Designing a minibinder against a fungal AreA GATA-like protein

The target is a nitrogen regulatory protein areA GATA-like domain-containing protein from Dothideomycetes incertae sedis, possibly just one domain of it. Its site is mostly helical and rich in arginine, lysine and tyrosine.

Target sequence: MSYPSTPIIPYLAPSSSKALFFSRLGWRQDDDWARELYREMKYEAVKGRARTSQNPDNLNPHARADPNVQPPYSSNQISETAMHSEIMNIFVLSQGRVREWFERGHYQNGPTQDNWIIRWLLWHVFRYRDNRNRRRSRSGSVMTGSEVDLDVGGPAVNNNAAGTGSSNTYYDPVRDA

The starting binder has 63 residues and meets the site with two helices: QFFNFRNAKEAEAFIQYLIRHYDDEEGSSSSSGSEAESEEREDAFNNLLEPLVIQLMRLEQAQ

The two are predicted to dock like this:
Amino acid sequence: MSYPSTPIIPYLAPSSSKALFFSRLGWRQDDDWARELYREMKYEAVKGRARTSQNPDNLNPHARADPNVQPPYSSNQISETAMHSEIMNIFVLSQGRVREWFERGHYQNGPTQDNWIIRWLLWHVFRYRDNRNRRRSRSGSVMTGSEVDLDVGGPAVNNNAAGTGSSNTYYDPVRDA
Amino acid sequence: QFFNFRNAKEAEAFIQYLIRHYDDEEGSSSSSGSEAESEEREDAFNNLLEPLVIQLMRLEQAQ
Repeated sequence: MSYPSTPIIPYLAPSSSKALFFSRLGWRQDDDWARELYREMKYEAVKGRARTSQNPDNLNPHARADPNVQPPYSSNQISETAMHSEIMNIFVLSQGRVREWFERGHYQNGPTQDNWIIRWLLWHVFRYRDNRNRRRSRSGSVMTGSEVDLDVGGPAVNNNAAGTGSSNTYYDPVRDA
Repeated sequence: QFFNFRNAKEAEAFIQYLIRHYDDEEGSSSSSGSEAESEEREDAFNNLLEPLVIQLMRLEQAQ
């Protein structure tokens, strides 16, 4: 199947808010069908997160060398190749209404394919689990939701590092070493 | 408590049921609650689903 070089629904950065995501898809946030479909799409991303974060073959080299790394792995421990593969896997496994909407975000990105809708969903389910759920991003100081520190200015790294371990202050250069 | 599934289809159906009823319990689509707090609750719910999703994956592999 050939896909266009630009997706049917224009690309949105993974750091974009849920409100912008809904708006880009043409959805109203108070429409029950859109909210239900969003939850079904997020569920597909949660399955992808589970598949990716349980498999040690997905670890990047830095995390693979660290004996303290245990599943489920955080997004900053997972290689970009593995993340891309999972985005493709989520797409291939998707069915029904979810698949119809995923197709609107699927496109040929140079020599490979990509899907910005799935990437947005996967990034969001990883980010919030890794940074906020384990910690106290809400319990003390750091806002969890669409915070600037996790936006486009920070590449995916910021999205996983800044809030990761959240209050654990993961600015250590260790991740770069 | 509800992890005694006979096959992957049963596990999937239960997970889908939870996803539908999460929205019903949240209930107030017109509520003026903070978006950040709402997203945090959704993320917490998704993290609670993860053990069920892992069980689903194991059942799919056994089939």

All structures here, and all verdicts on whether an edit strengthens, weakens or preserves binding, come from computation rather than measurement. Each mutant is built on the best design so far, called the reference, and compared with it. Edited residues always belong to the binder, and the partners they touch belong to the target.

What happens with I19W, I54D and L56Y? Ile19 in the first helix packs against the target's Arg39 and Tyr43, while in the second helix Ile54 rests on Gln54 and Leu56 grazes Tyr43. The mutant scores below the reference. It has no reliable pose, so we can only suspect that the larger rings crowd Tyr43 or that aspartate spoils a nonpolar contact.

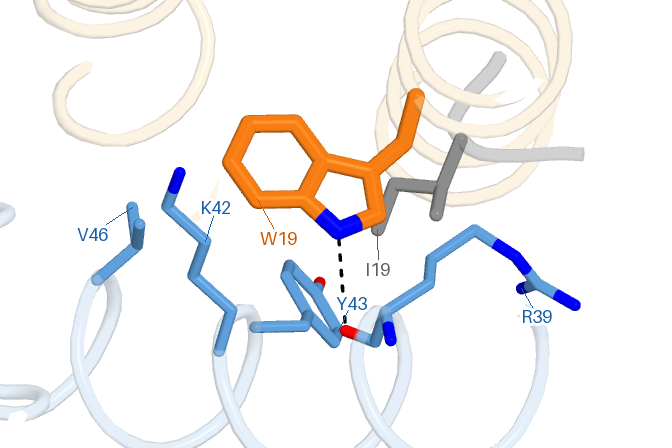
I19W beside the target's Arg39 and Tyr43, with the old side chain gray, the new one orange and target residues blue. The close-ups each come from a single predicted structure, whose polar contacts are dashed; the description keeps to bonds found in a majority of the models.

How about Q16R with N47D? Gln16 brushes the target's Tyr43, and Asn47, in the second helix, brushes Arg49 and Arg129. The modelled interface improves, and this becomes the reference. Asp47 forms a salt bridge with Arg132, while Arg16 finds no steady partner and the binder's Glu12 leaves Tyr43. An acid among arginines is the likelier cause, though neither edit is tested alone.

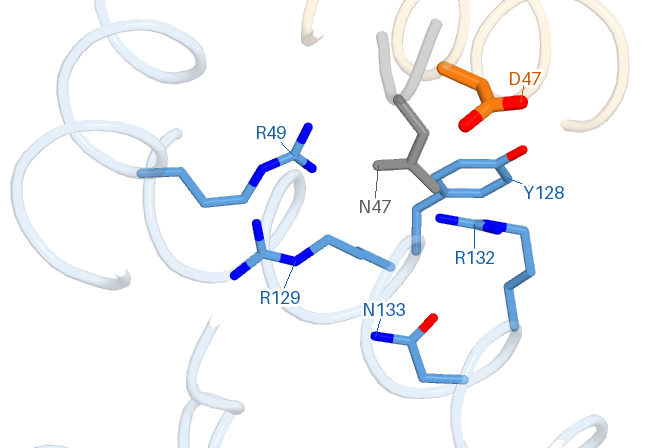
N47D with the target's Arg49, Arg129 and Arg132.

What do S28A and V53T do? Ser28 has no steady target contact, whereas Val53 packs on Tyr43 and Lys47. The pair is predicted to be harmful. Ala28 stays clear, and in a shifted pose Thr53 keeps Lys47 but hydrogen-bonds to Tyr43 instead of packing on it. Burying a hydroxyl may repay less than burying a methyl.

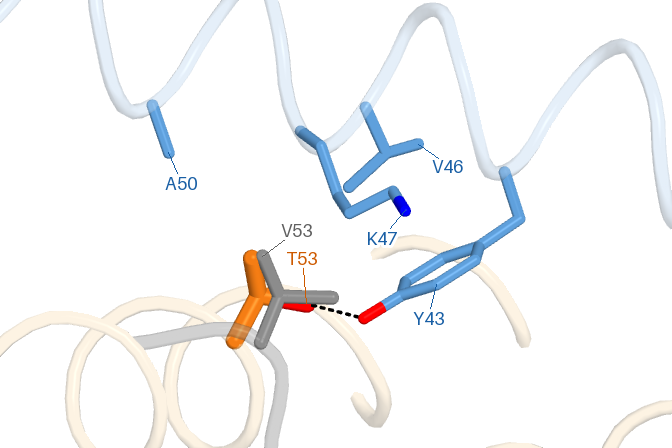
V53T with the target's Tyr43, Val46 and Lys47.

Next, what of E42I and M57F? Glu42 makes salt bridges with the target's Lys18 and Lys42, and Met57 lies against Ala50 and Arg51. The mutant scores level with the reference, which stays. The pose moves, Ile42 packs on Tyr128, and Phe57 adds Lys47 to methionine's partners. New packing may offset the lost charge pairs.

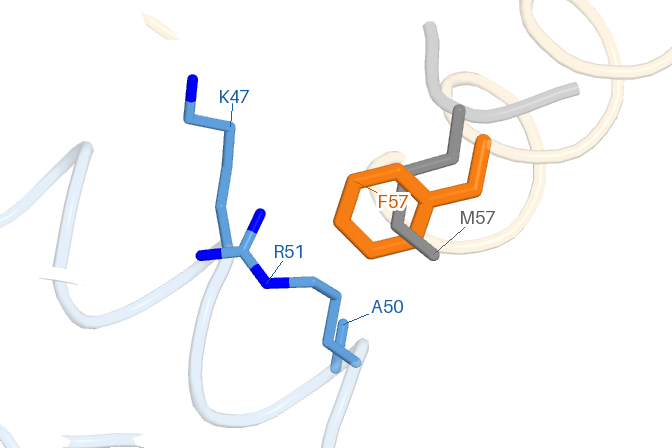
M57F with the target's Lys47, Ala50 and Arg51.

Where do I15M, Y22Q and L49M lead? Ile15 packs on the target's Tyr43, Tyr22 packs on Arg39, and Leu49 just reaches Tyr43. The modelled interface deteriorates. Met15 holds its contact and the binder's Glu12 regains Tyr43, but Gln22 only skims Arg39 and Met49 loses touch. Flexible side chains probably provide a poorer packing surface here.

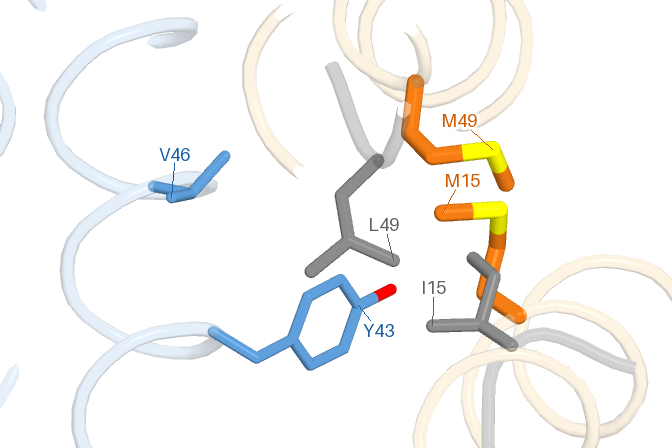
I15M and L49M with the target's Tyr43 and Val46.

What follows from N46D and M57W? Asn46 lightly touches the target's Lys42, Val46 and Arg49, and Met57 still rests on Ala50 and Arg51. This mutant scores above the reference and replaces it. As the pose shifts, Asp46 pairs with Arg49 and packs on Tyr128, Trp57 settles against Gln54, and the binder's Phe45 reaches Arg39. Both the added charge and the broad ring could contribute.

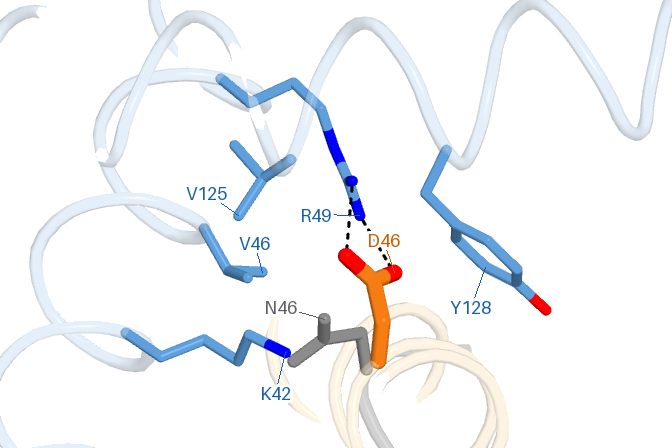
N46D with the target's Lys42, Arg49 and Tyr128.

How do I19E, R20Q and E42Y fare? Ile19 now packs on the target's Arg39, Glu40 and Tyr43, with a backbone hydrogen bond to Arg39. Arg20 grazes Glu36 and Arg39, and Glu42 engages Tyr38, Lys42 and His124. The mutant falls far below the reference. No dependable pose emerges, but an acid near the target's Glu40 and the removal of one beside Lys42 are plausible costs.

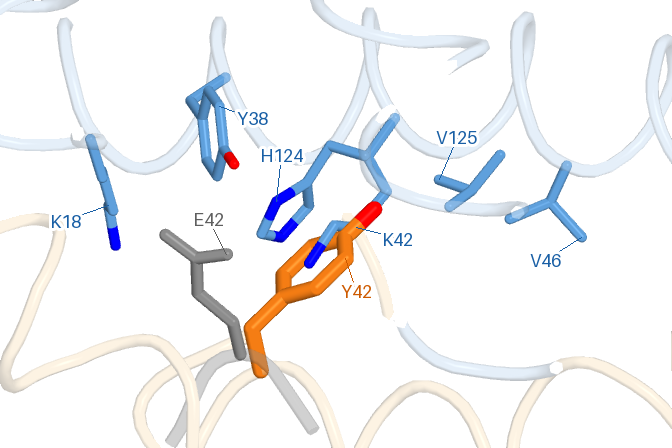
E42Y laid onto the earlier pose, with the target's Tyr38, Lys42 and His124.

And I19H with D46R? Ile19 has those same partners, while Asp46 pairs with the target's Arg49 and lies on Tyr128. These edits are predicted to be very harmful. The binder cannot be placed with confidence. Arg46 would bring positive charge to a positive patch, and histidine may be too polar to replace isoleucine.

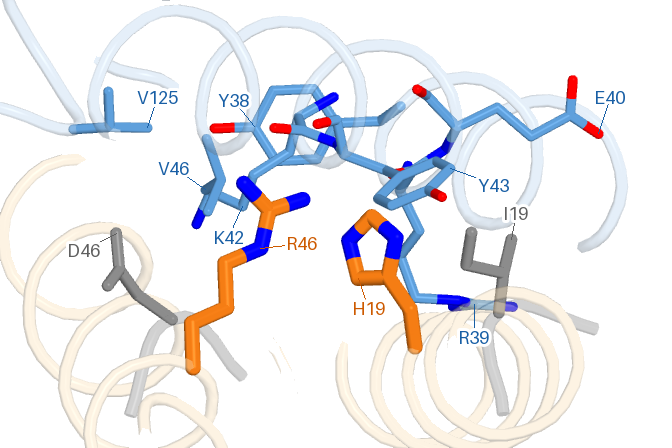
D46R and I19H laid onto the earlier pose, with the target's Arg39, Lys42 and Tyr43.

What about F3Y, S29A and R41F, in a loop, the first helix and the second helix respectively? None of the old residues steadily touches the target. The combination is predicted to be helpful and becomes the reference. Tyr3 and Ala29 stay clear, but Phe41 packs on Arg127 and Asn131, and in the shifted pose the binder's Glu42 trades its salt bridge to Lys42 for one to Arg135. Fresh packing and less positive charge may both help.

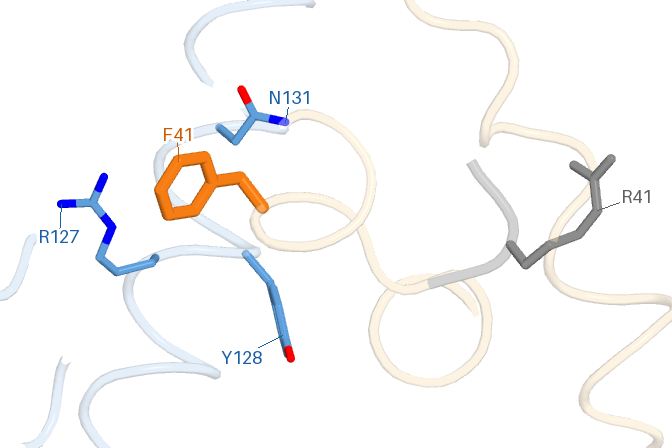
R41F, with the old binder laid onto the new pose, beside the target's Arg127, Tyr128 and Asn131.

What comes of Y3E, R20E and E40A? Tyr3 has no steady partner, Arg20 skims the target's Glu36 and Arg39, and Glu40 skims Tyr128. The edits are predicted to be harmless, but bring no gain and are left behind. Glu20 skims the same residues, and Glu3 and Ala40 hold nothing. The pose shifts, and new salt bridges to Lys18 and Arg127 perhaps compensate for the binder's Phe41 losing its grip.

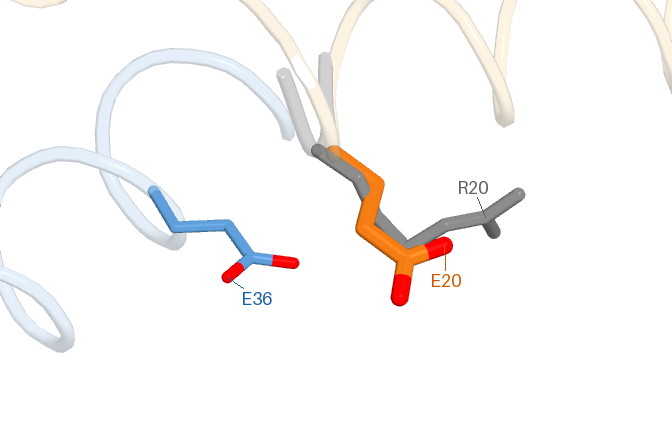
R20E with the target's Glu36.

How does the design respond to I15W, R20H and F41E? Ile15 packs on the target's Tyr43, Arg20 makes only glancing contacts, and Phe41 lies on Arg127 and Asn131. The modelled interface deteriorates sharply. Without a trustworthy pose the cause is uncertain, though tryptophan may be too bulky beside Tyr43 and glutamate gives up a ring's packing.

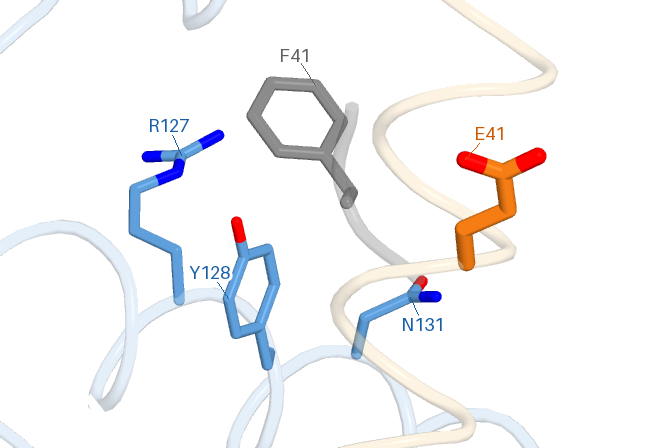
F41E laid onto the earlier pose, with the target's Arg127, Tyr128 and Asn131.

What do we expect of A44E and P51R? Both old residues sit in the second helix without steady target contact. The mutant scores far below the reference. Neither new residue finds a partner, and the pose shifts, separating the binder's Phe41 from Arg127. The previous harmless mutant lost that contact too, so the contacts leave this drop unexplained.

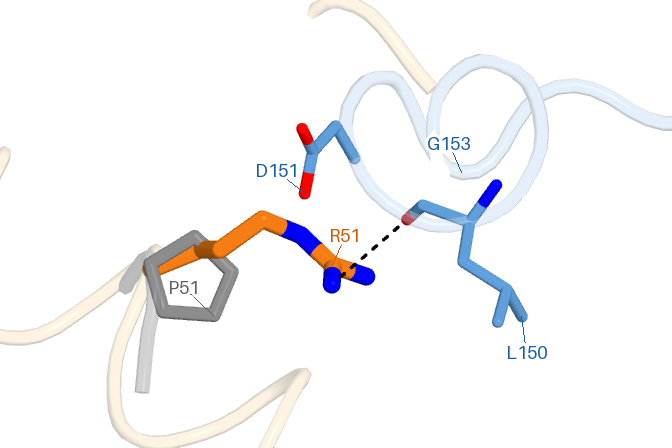
P51R with the target's Leu150, Asp151 and Gly153.

Where do F2M, I19N and D46W take us? Phe2 has no steady partner, Ile19 packs on the target's Arg39, Glu40 and Tyr43, and Asp46 now pairs with both Arg49 and Arg132. The predicted harm is large. In a shifted pose Met2 stays clear, Asn19 hydrogen-bonds to Arg39 but loses the packing, and Trp46 lies on Lys42, Tyr43 and Val46. The ring apparently cannot make up for the lost salt bridges and isoleucine packing.

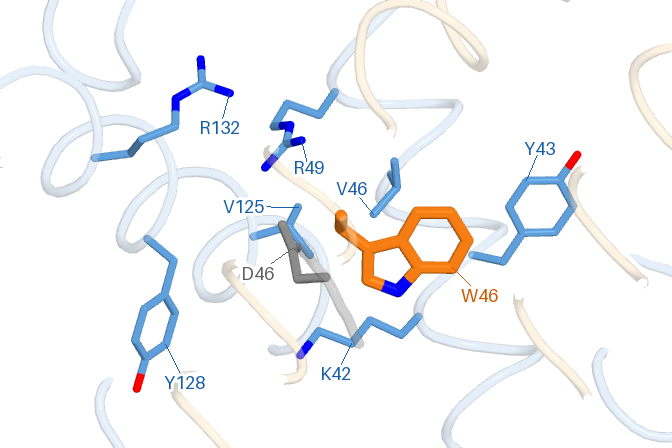
D46W with the target's Lys42, Tyr43, Arg49 and Arg132.

What if A36E and E37A move a charge one place along the second helix? Neither old residue steadily touches the target. The modelled interface neither improves nor deteriorates appreciably, and the reference stands. The pose shifts, but both new residues remain unpartnered, so the exact position of this charge probably matters little.

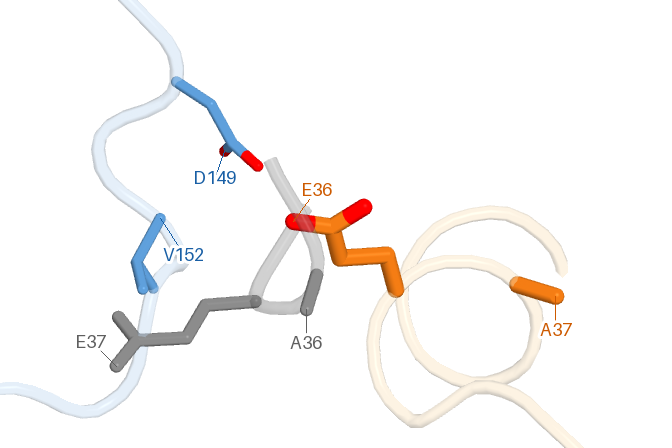
A36E and E37A with the target's Asp149 and Val152.

How do F14I, Y22F and F45A turn out? Phe14 has no steady target contact, while Tyr22 and Phe45 both pack on Arg39. The mutant lands far below the reference. No convincing pose is found. Removing rings could weaken the binder's own core as well as its hold on Arg39.

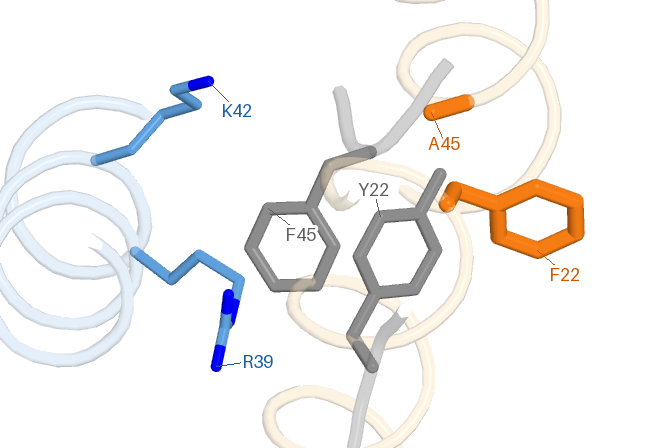
F45A and Y22F laid onto the earlier pose, with the target's Arg39 and Lys42.

What about Y3F with V53I? Tyr3 lacks a steady partner, and Val53 packs on the target's Tyr43, Val46 and Lys47. The modelled interface deteriorates greatly. Phe3 stays clear and Ile53 keeps valine's partners, but the pose shifts and the binder's Tyr22 leaves Arg39. An extra carbon might disturb a close fit, though the contacts hardly explain so large a loss.

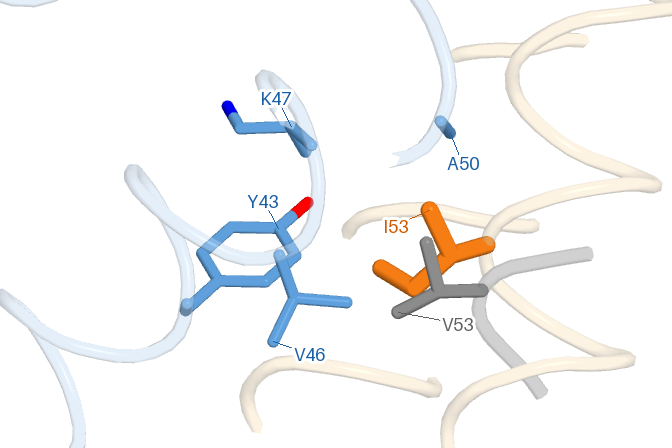
V53I with the target's Tyr43, Val46 and Lys47.

What results from I15M and L49Y? Ile15 rests on the target's Tyr43, and Leu49 now packs on Tyr43 and Val46. This pair is predicted to be strongly harmful. It yields no reliable pose. Tyrosine may overfill leucine's space, but Met15 also appeared in an earlier losing mutant, so either could be responsible.

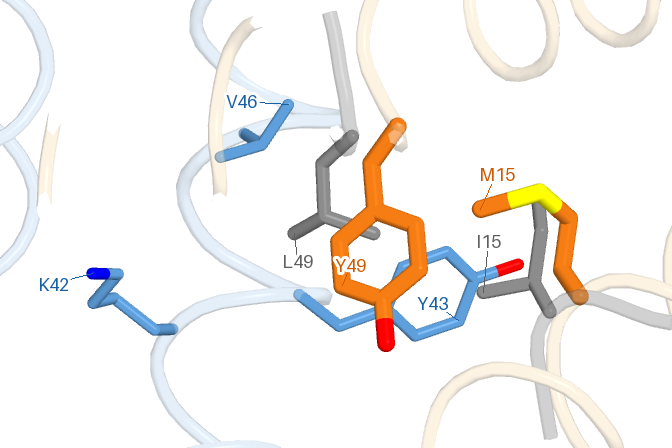
L49Y and I15M with the target's Lys42, Tyr43 and Val46.

How about F2Q and D43Q? Phe2 has no steady contact, while Asp43 pairs with the target's Lys42 and packs on Tyr128. The mutant scores about the same as the reference and is not kept. Gln2 stays clear. In a shifted pose Gln43 still packs on Tyr128 and hydrogen-bonds to its backbone and to Asn131, perhaps compensating for the salt bridge.

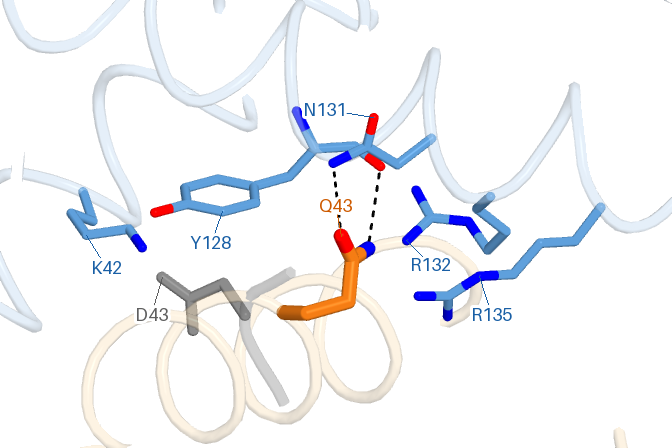
D43Q with the target's Lys42, Tyr128 and Asn131.

What do R20K, E25L and E37A bring? Arg20 grazes the target's Glu36 and Arg39, Glu25 grazes Arg35, and Glu37 has no steady partner. The mutant scores above the reference and takes its place. No new side chain steadily touches the target, but the pose shifts and the binder's Glu12 engages Tyr43 and Lys47, while its Asp24 leaves Arg39. The benefit is probably indirect and cannot be assigned to one edit.

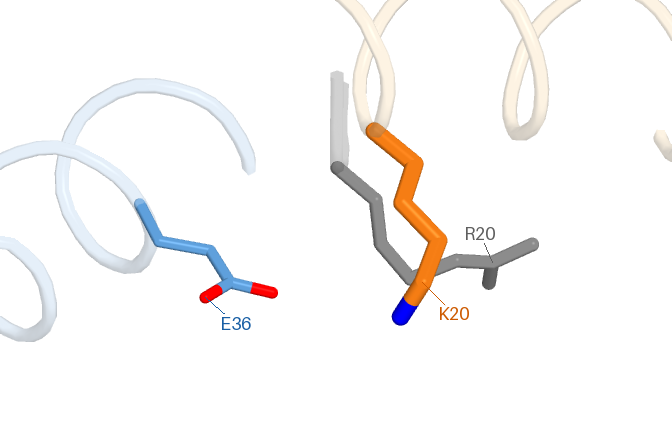
R20K with the target's Glu36.

That mutant is the best overall, scoring far above the start with a confidently predicted interface. It carries F3Y, Q16R, R20K, E25L, S29A, E37A, R41F, N46D, N47D and M57W.

Final sequence: QFYNFRNAKEAEAFIRYLIKHYDDLEGSASSSGSEAASEEFEDAFDDLLEPLVIQLWRLEQAQ

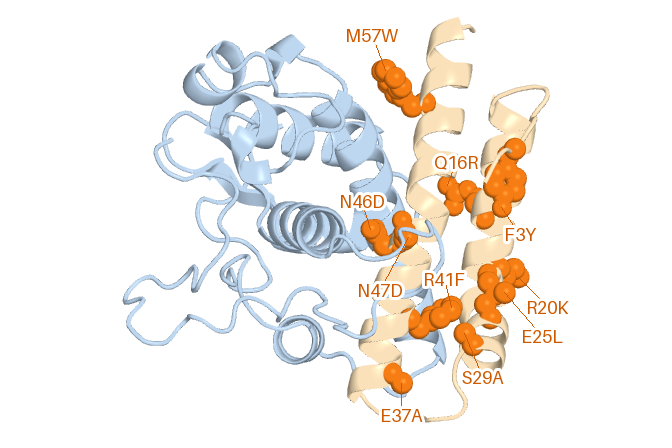
The whole final complex, with the target pale blue, the binder pale orange and side chains that differ from the start as orange spheres.

So what does this target want? The predictions favor an acidic second helix facing its basic residues. The binder's Glu42 pairs with the target's Lys18 and Lys42, and its Asp43, Asp46, Asp47 and Glu50 all reach Arg132, with Arg49, Arg129, Arg135 and Arg136 as further partners. Positions 42 and 43 seem somewhat flexible, since mutants with isoleucine and glutamine there, respectively, held level.

The predictions also favor modest, branched nonpolar side chains, with the binder's Ile15 and Ile19 on the target's Tyr43 and its Val53 on Val46 and Lys47. Rings suit the edges, Tyr22 on the target's Arg39 and Trp57 on Arg51 and Gln54, while the binder's Glu12 and Asp23 add salt bridges. Phe41 is retained but has no steady target contact in the final model.

With the caution that edits always came in groups, the predictions argue against bulky or polar replacements for the binder's Ile19, changes to its Ile15, Leu49 or Val53, giving up the acid at position 46, and stripping the rings from Phe14 and Phe45.